# Designing a minibinder against a bacterial ferritin-like domain

The target is a bacterial protein containing a ferritin-like domain, and the sequence here may be only one domain of it. The site is mostly helical, with a hydrophobic patch bordered by acidic side chains. The binder, 94 residues long, faces it with helices 2 and 4.

Target sequence: MLSRSHSEYIEGESLVEMITEDLVAERIAIDSYREMVAYVSTDDPTTRKVLEGILAQEEEHAEDLASLLKKLVQ

Starting binder: MSEEKREKLKEQIREQLKEAIESGDKVKVLPAQVDAYKLFGRNKLSLDDTVELVKEFLKGVKKKFGKNLVDLLKVVFNSFVKEQFGIDYEIKVN

Backbone model:
Amino acid sequence: MLSRSHSEYIEGESLVEMITEDLVAERIAIDSYREMVAYVSTDDPTTRKVLEGILAQEEEHAEDLASLLKKLVQ
Amino acid sequence: MSEEKREKLKEQIREQLKEAIESGDKVKVLPAQVDAYKLFGRNKLSLDDTVELVKEFLKGVKKKFGKNLVDLLKVVFNSFVKEQFGIDYEIKVN
């Protein structure tokens, strides 16, 4: 949690490394939830719906991180 | 990461997983496992540390929720190990 720590010296390499690590974590989460959704299949639709909602949020977050990373390294 | 910080992180993860099991709510157990995996990957915990924590977790899950939930969580863990360590692993829980 970095409240008010957007110092004027955020190094480009450090920021890129931070976002890359966050993307690794998001890909782990996405892969995990996809496996869970596939495993649950049609047997437990209430749980599947909850997992699908979380998965969509993780996918959106990963898209945002990937877009930001692309802008920083271009 | 220092040895002291690594051991503190492992204990934090252990407590979070125990808390999810103790809730008695499957809907809390599923994301707790994923949150643990994010921390394993982000902090580059070794395979040995990872297996230690997840074996303990799955034993608790089996006791509280039964084999079917364990089978789901094992599939997810094996996929995580393949992604992170490049090996085909099959965790065993008695």

Nothing here is measured: every structure and every effect on binding is a prediction. Each trial mutates the working design, meaning the best binder so far, and is compared with it.

## Tyr37Gln

The Tyr37Gln variant's predicted binding parallels the working design's. On binder helix 2, tyrosine only grazes target Ile28 and Ser32, whereas the glutamine amide hydrogen-bonds to that serine. A new bond need not bring a net gain, and the mutation is set aside.

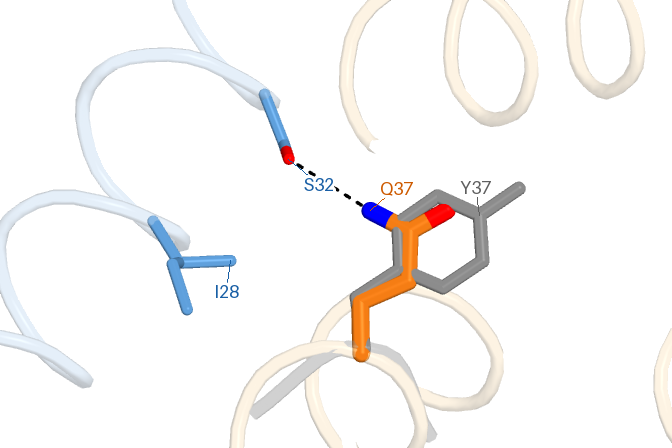
Tyr37Gln beside target Ile28 and Ser32, with the old side chain gray, the new one orange and target residues blue. Dashes in these pictures mark polar contacts in a single prediction; some don't hold up in repeat predictions, and the text doesn't count them.

## Val34Leu, Tyr37His and Leu72Phe

After Val34Leu, Tyr37His and Leu72Phe, the binder is expected to lose much affinity, and it cannot be placed reliably. Binder Val34 normally nestles among target Ala29, Ser32, Tyr33 and Met36, while binder Leu72 rests against target Met36 and Tyr39. Larger side chains may crowd these spots, though no mutation is tested separately.

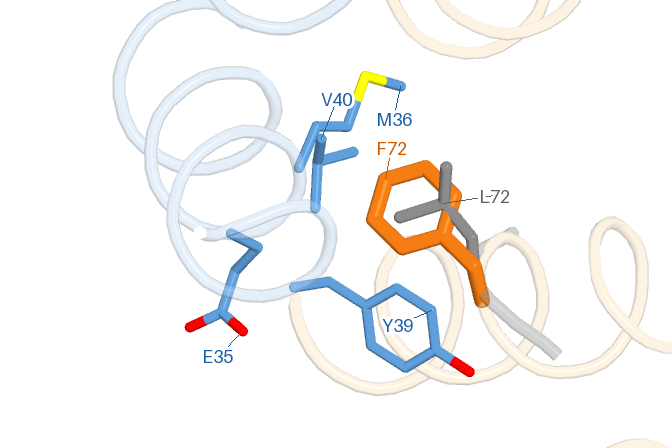
Leu72Phe, overlaid on the earlier pose, near target Met36, Tyr39 and Val40.

## Val34Ile, Lys38Ile and Leu72Met

Modelling Val34Ile, Lys38Ile and Leu72Met suggests far poorer binding, with no dependable pose. Besides reshaping the same hydrophobic contacts, the set removes binder Lys38, whose stem lies across target Ala25 and Ala29 and whose amine forms salt bridges with target Glu26 and Glu58. Isoleucine cannot supply that charge, which may contribute.

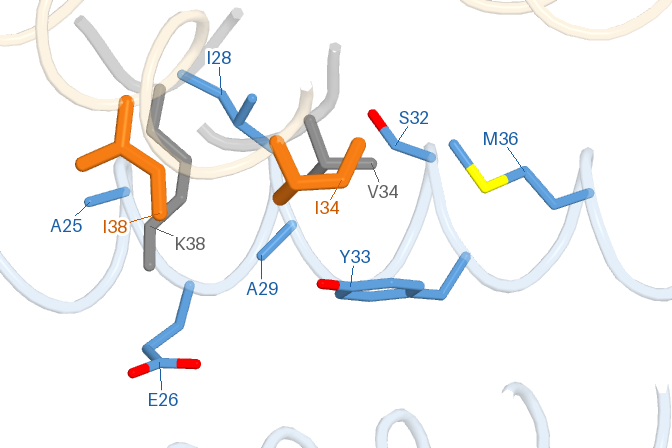
Val34Ile and Lys38Ile near target Ala25, Glu26, Ala29 and Tyr33.

## Val75Leu

In silico, the Val75Leu variant's affinity declines. Both side chains reach from binder helix 4 to target Tyr39, and binder Val27 gains contact with target Val50. These contacts do not explain the loss, and valine stays.

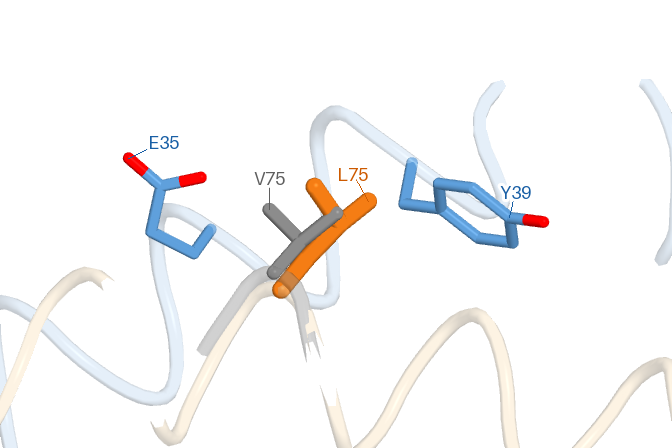
Val75Leu beside target Glu35 and Tyr39.

## Lys38Ile, Val75Ser and Phe80Ile

With Lys38Ile, Val75Ser and Phe80Ile, the binder is predicted to bind far more weakly, and its placement is uncertain. The lysine's charge goes again, a small polar serine replaces the valine against target Tyr39, and the ring against target Ile28 is lost. Any of these could matter.

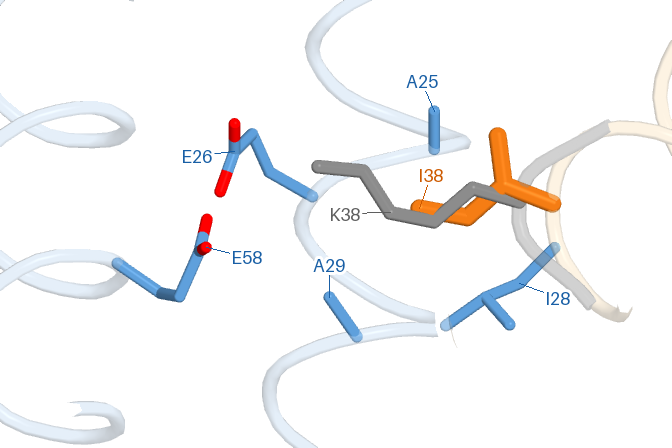
Lys38Ile near target Ala25, Glu26, Ala29 and Glu58.

## Glu90Asn

The Glu90Asn variant's computed binding matches the working design's. Neither residue in this binder loop makes lasting contact with the target. Binder Arg42 picks up a salt bridge to target Glu21 without evident benefit, and the mutation is not kept.

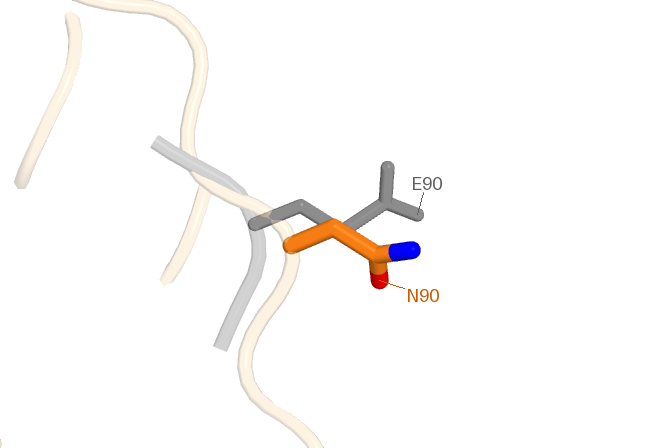
Glu90Asn, with no target residue close enough to draw.

## Arg42Glu

After Arg42Glu, the binder shows a large predicted loss in affinity and no trustworthy pose. The arginine, on binder helix 2, pairs with target Asp22, and target Glu21 lies nearby. Reversing the charge probably turns attraction into repulsion.

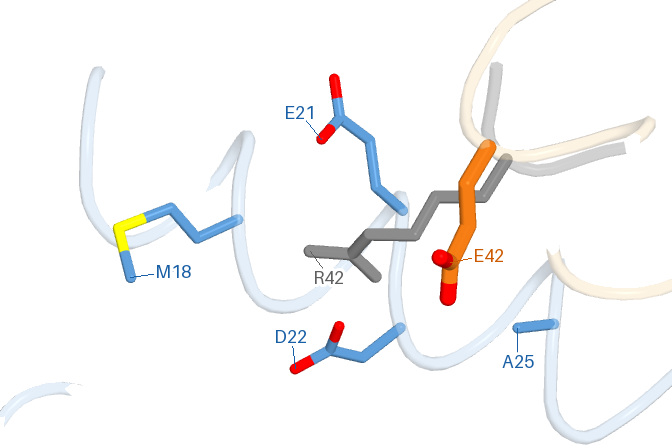
Arg42Glu, overlaid on the earlier pose, near target Glu21 and Asp22.

## Lys38Phe, Arg42Lys and Ser79Arg

Modelling Lys38Phe, Arg42Lys and Ser79Arg suggests much poorer binding, in a shifted pose. Binder Phe38 touches target Ala25 but cannot form the lysine's salt bridges. Binder Lys42 pairs with target Glu21 instead of Asp22, and binder Arg79 adds a salt bridge to target Glu35. Meanwhile, binder Leu30 and Val34 both lose target Met36. The new pairings apparently fail to offset the losses.

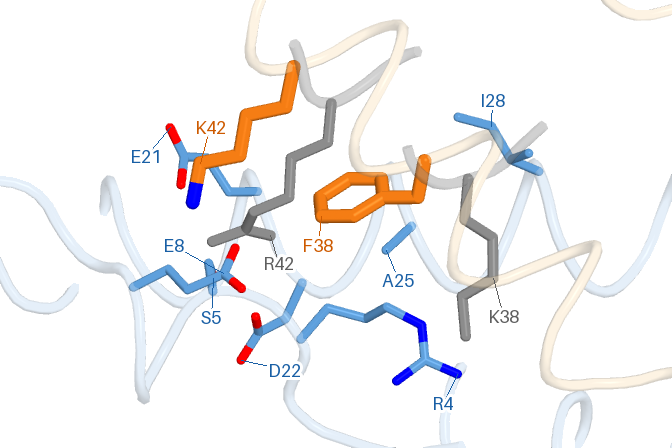
Lys38Phe and Arg42Lys near target Glu21, Asp22 and Ala25.

## Glu22Lys, Pro31Val and Val61Ala

In silico, affinity falls steeply with Glu22Lys, Pro31Val and Val61Ala, and the pose is unreliable. Binder Pro31, on helix 2, only brushes target Tyr33, while binder Glu22 and Val61 have no regular target partners. Interface contacts offer little explanation, though the binder's own fold might be affected.

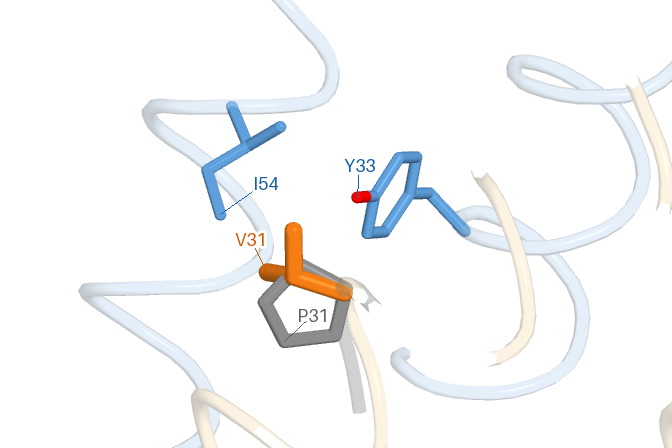
Pro31Val, overlaid on the earlier pose, near target Tyr33 and Ile54.

## Gly41Ala, Asn68Val and Val76Ile

With Gly41Ala, Asn68Val and Val76Ile, the binder is expected to bind far more weakly and has no credible placement. Binder Val76 sits against target Ser32 and Met36, and binder Gly41 skims target Ile28, so added bulk might obstruct either. Binder Asn68 has no consistent target contact.

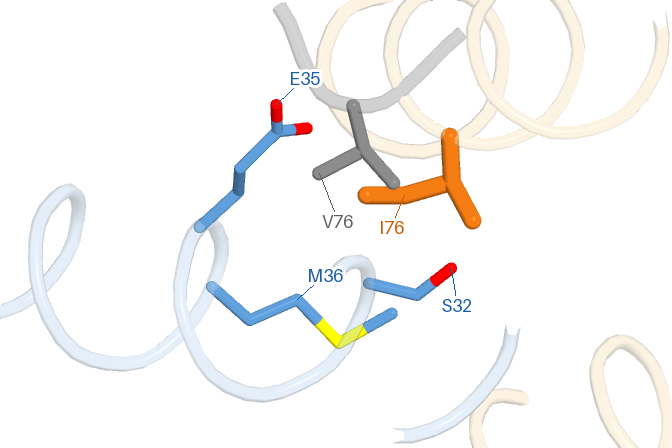
Val76Ile beside target Ser32, Glu35 and Met36.

## Val76Pro, Ser79Ala and Phe80Leu

The Val76Pro, Ser79Ala and Phe80Leu variant underperforms the working design in predicted binding. Binder Pro76 still meets target Ser32 and Met36, and binder Leu80 meets target Ile28, but binder Ala79 scarcely reaches target Glu35. Binder Leu30 and Val34 again lose target Met36, and binder Asp35 approaches the like-charged target Glu58. Proline may also distort helix 4, but the causes cannot be separated.

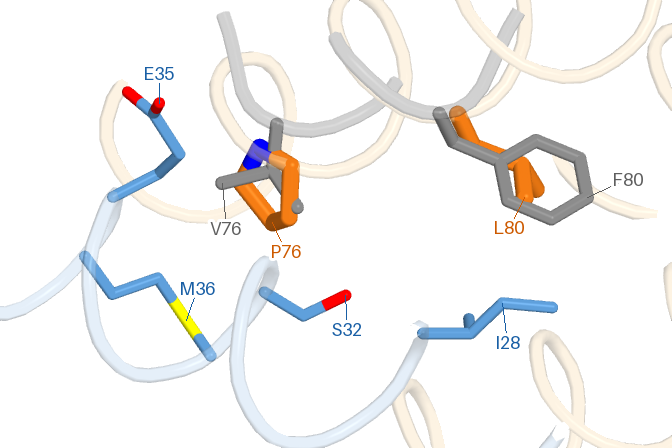
Val76Pro and Phe80Leu near target Ile28, Ser32 and Met36.

## Tyr37Met, Val75Phe and Gln84Leu

After Tyr37Met, Val75Phe and Gln84Leu, computed affinity drops sharply and no convincing pose emerges. The original binder residues at 37 and 84 adjoin target Ile28, and Val75 meets target Tyr39. Hydrophobic replacements seem suited to such partners, so these contacts leave the result unexplained.

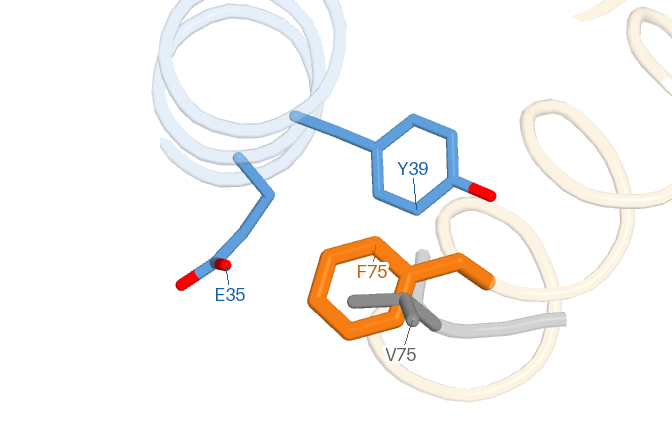
Val75Phe beside target Glu35 and Tyr39.

## Asp71Leu

Modelling Asp71Leu suggests far poorer binding. On binder helix 4, aspartate and leucine alike make only glancing contact with target Tyr39, so the contacts reveal no cause. The starting binder remains the working design.

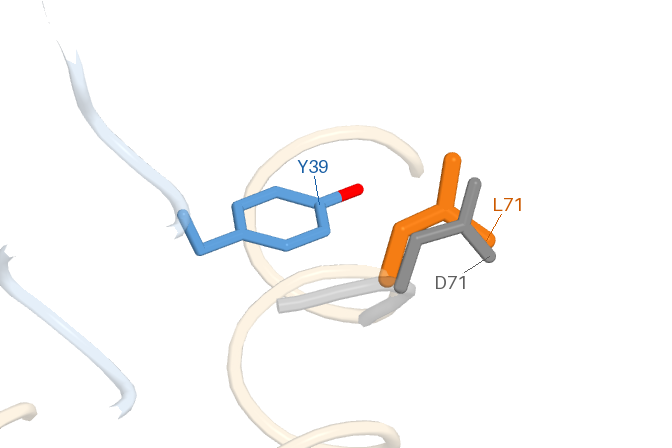
Asp71Leu beside target Tyr39.

## Lys28Asp, Pro31Val and Val75Leu

In silico, affinity improves with Lys28Asp, Pro31Val and Val75Leu, and all three are carried forward. Binder position 28 has no persistent target contact before or after. Binder Val31 lightly touches target Ile54 as well as Tyr33, and binder Leu75 keeps the contact with target Tyr39. Since Val75Leu alone is unfavorable, the gain presumably depends on one or both of its companions.

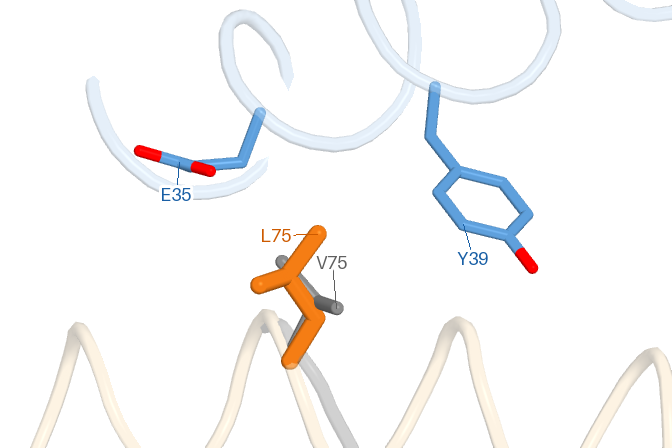
Val75Leu near target Glu35 and Tyr39.

## Tyr37Gln

With Tyr37Gln, the binder is predicted to bind more strongly, and this becomes the working design. Glutamine again replaces faint contact with a hydrogen bond to target Ser32. The same mutation is neutral in the starting binder, so its value appears to depend on the surrounding sequence.

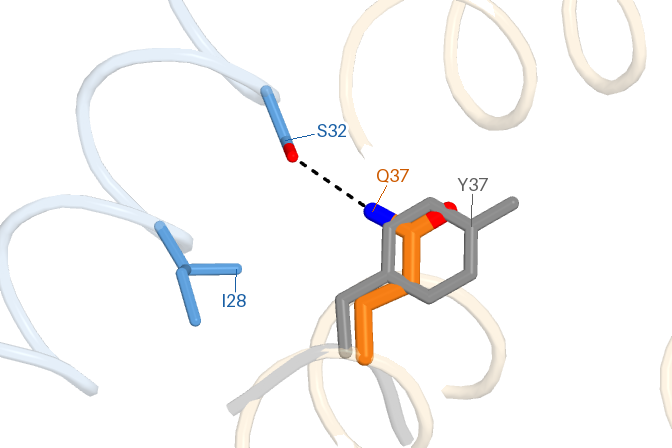
Tyr37Gln near target Ile28 and Ser32.

## Lys26Arg, Leu73Phe and Leu75Arg

The Lys26Arg, Leu73Phe and Leu75Arg variant's modelled binding falls short of the working design's. Binder Arg26 preserves the salt bridge to target Asp44, and position 73 still only grazes target Met36. Binder Leu75 lies against target Glu35 and Tyr39, whereas arginine keeps only the tyrosine and gains no salt bridge. That may contribute to the loss.

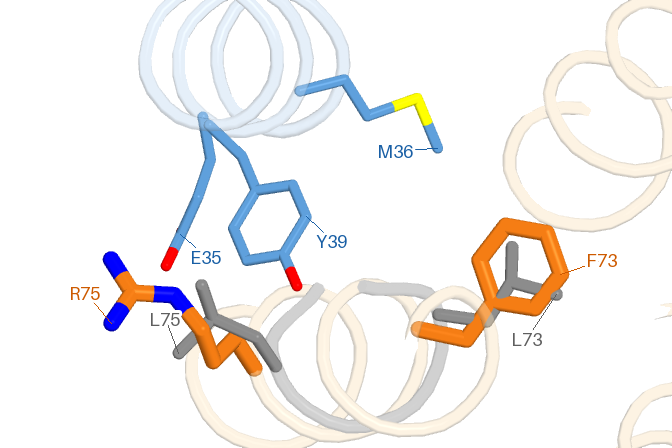
Leu75Arg and Leu73Phe near target Glu35, Met36 and Tyr39.

## Leu75Phe

After Leu75Phe, the binder's expected affinity is on par with the working design's. Phenylalanine covers target Glu35 and Tyr39 just as leucine does. In this background the spot seems to accept either hydrophobic shape, and leucine stays.

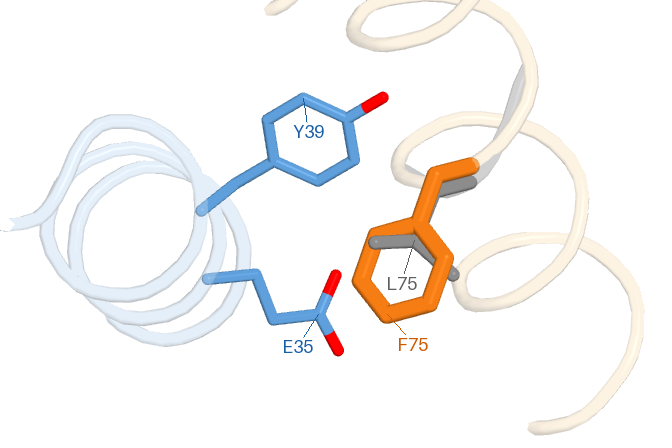
Leu75Phe beside target Glu35 and Tyr39.

## Val31Pro, Leu72Val and Glu83Ala

Modelling Val31Pro, Leu72Val and Glu83Ala suggests much poorer binding. Binder Pro31 rests against target Ile54, and binder Val72 retains target Met36 and Tyr39. Binder Ala83 removes a negative charge near target Asp31 and meets target Ile28. However, binder Val34 and Gln37 lose target Ser32, and binder Lys38 loses target Ala25. This loosening of helix 2 may outweigh the relief of repulsion.

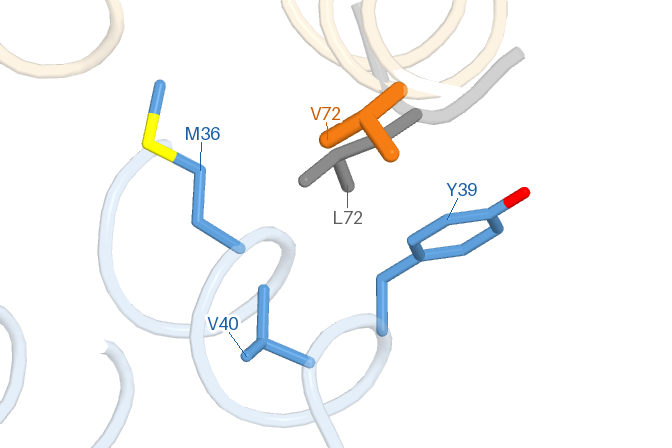
Leu72Val near target Met36, Tyr39 and Val40.

## Asp71Tyr

In silico, Asp71Tyr leaves affinity about level. The new ring contacts target Tyr39 more fully than aspartate does, but binder Leu75 loses target Glu35 as binder Val76 gains it. Contact seems mainly redistributed, and the mutation is not kept.

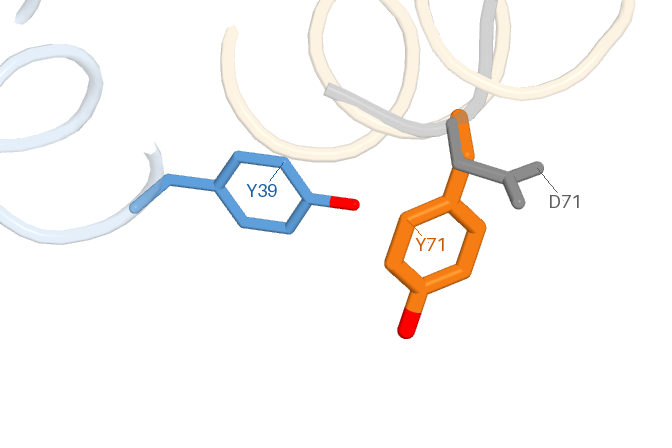
Asp71Tyr beside target Tyr39.

## What the target wants from a binder

The best design carries Lys28Asp, Pro31Val, Tyr37Gln and Val75Leu. It is predicted to bind far better than the starting binder, with a confidently modelled interface.

Final binder: MSEEKREKLKEQIREQLKEAIESGDKVDVLVAQVDAQKLFGRNKLSLDDTVELVKEFLKGVKKKFGKNLVDLLKLVFNSFVKEQFGIDYEIKVN

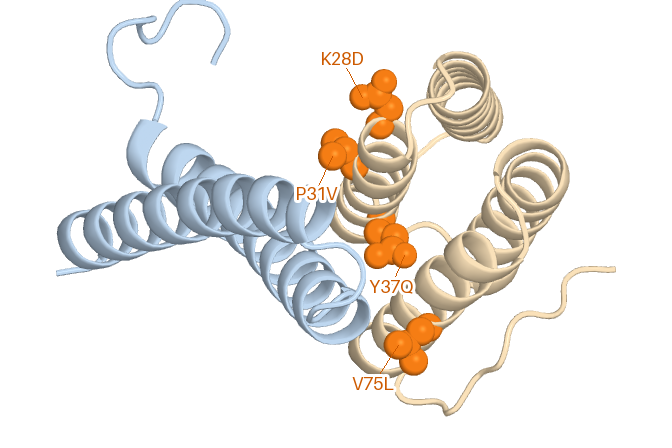
The final complex, with the target pale blue, the binder pale orange and the side chains that differ from the start as orange spheres.

The predictions favor a snug hydrophobic center. Binder Leu30, Val34, Leu72 and Val76 surround target Met36, while binder Val27 meets target Val50 and binder Phe80 and Gln84 meet target Ile28. In the final background, binder position 75 suits leucine or phenylalanine against target Tyr39, and position 37 suits glutamine, which hydrogen-bonds to target Ser32. Binder Ser79 likewise bonds to target Glu35.

Around that center, the models favor positive binder side chains facing target acids: Lys26 for Asp44, Lys38 for Glu26 and Glu58, and Arg42 for Asp22.

The clearest changes to avoid are glutamate at binder position 42 and leucine at 71. Replacing binder Lys38, Val34, Leu72 or Val76 also accompanies predicted losses, though only in combinations. Binder Asp28, Val31 and Leu75 are best retained together, since their predicted benefit is seen only as a set.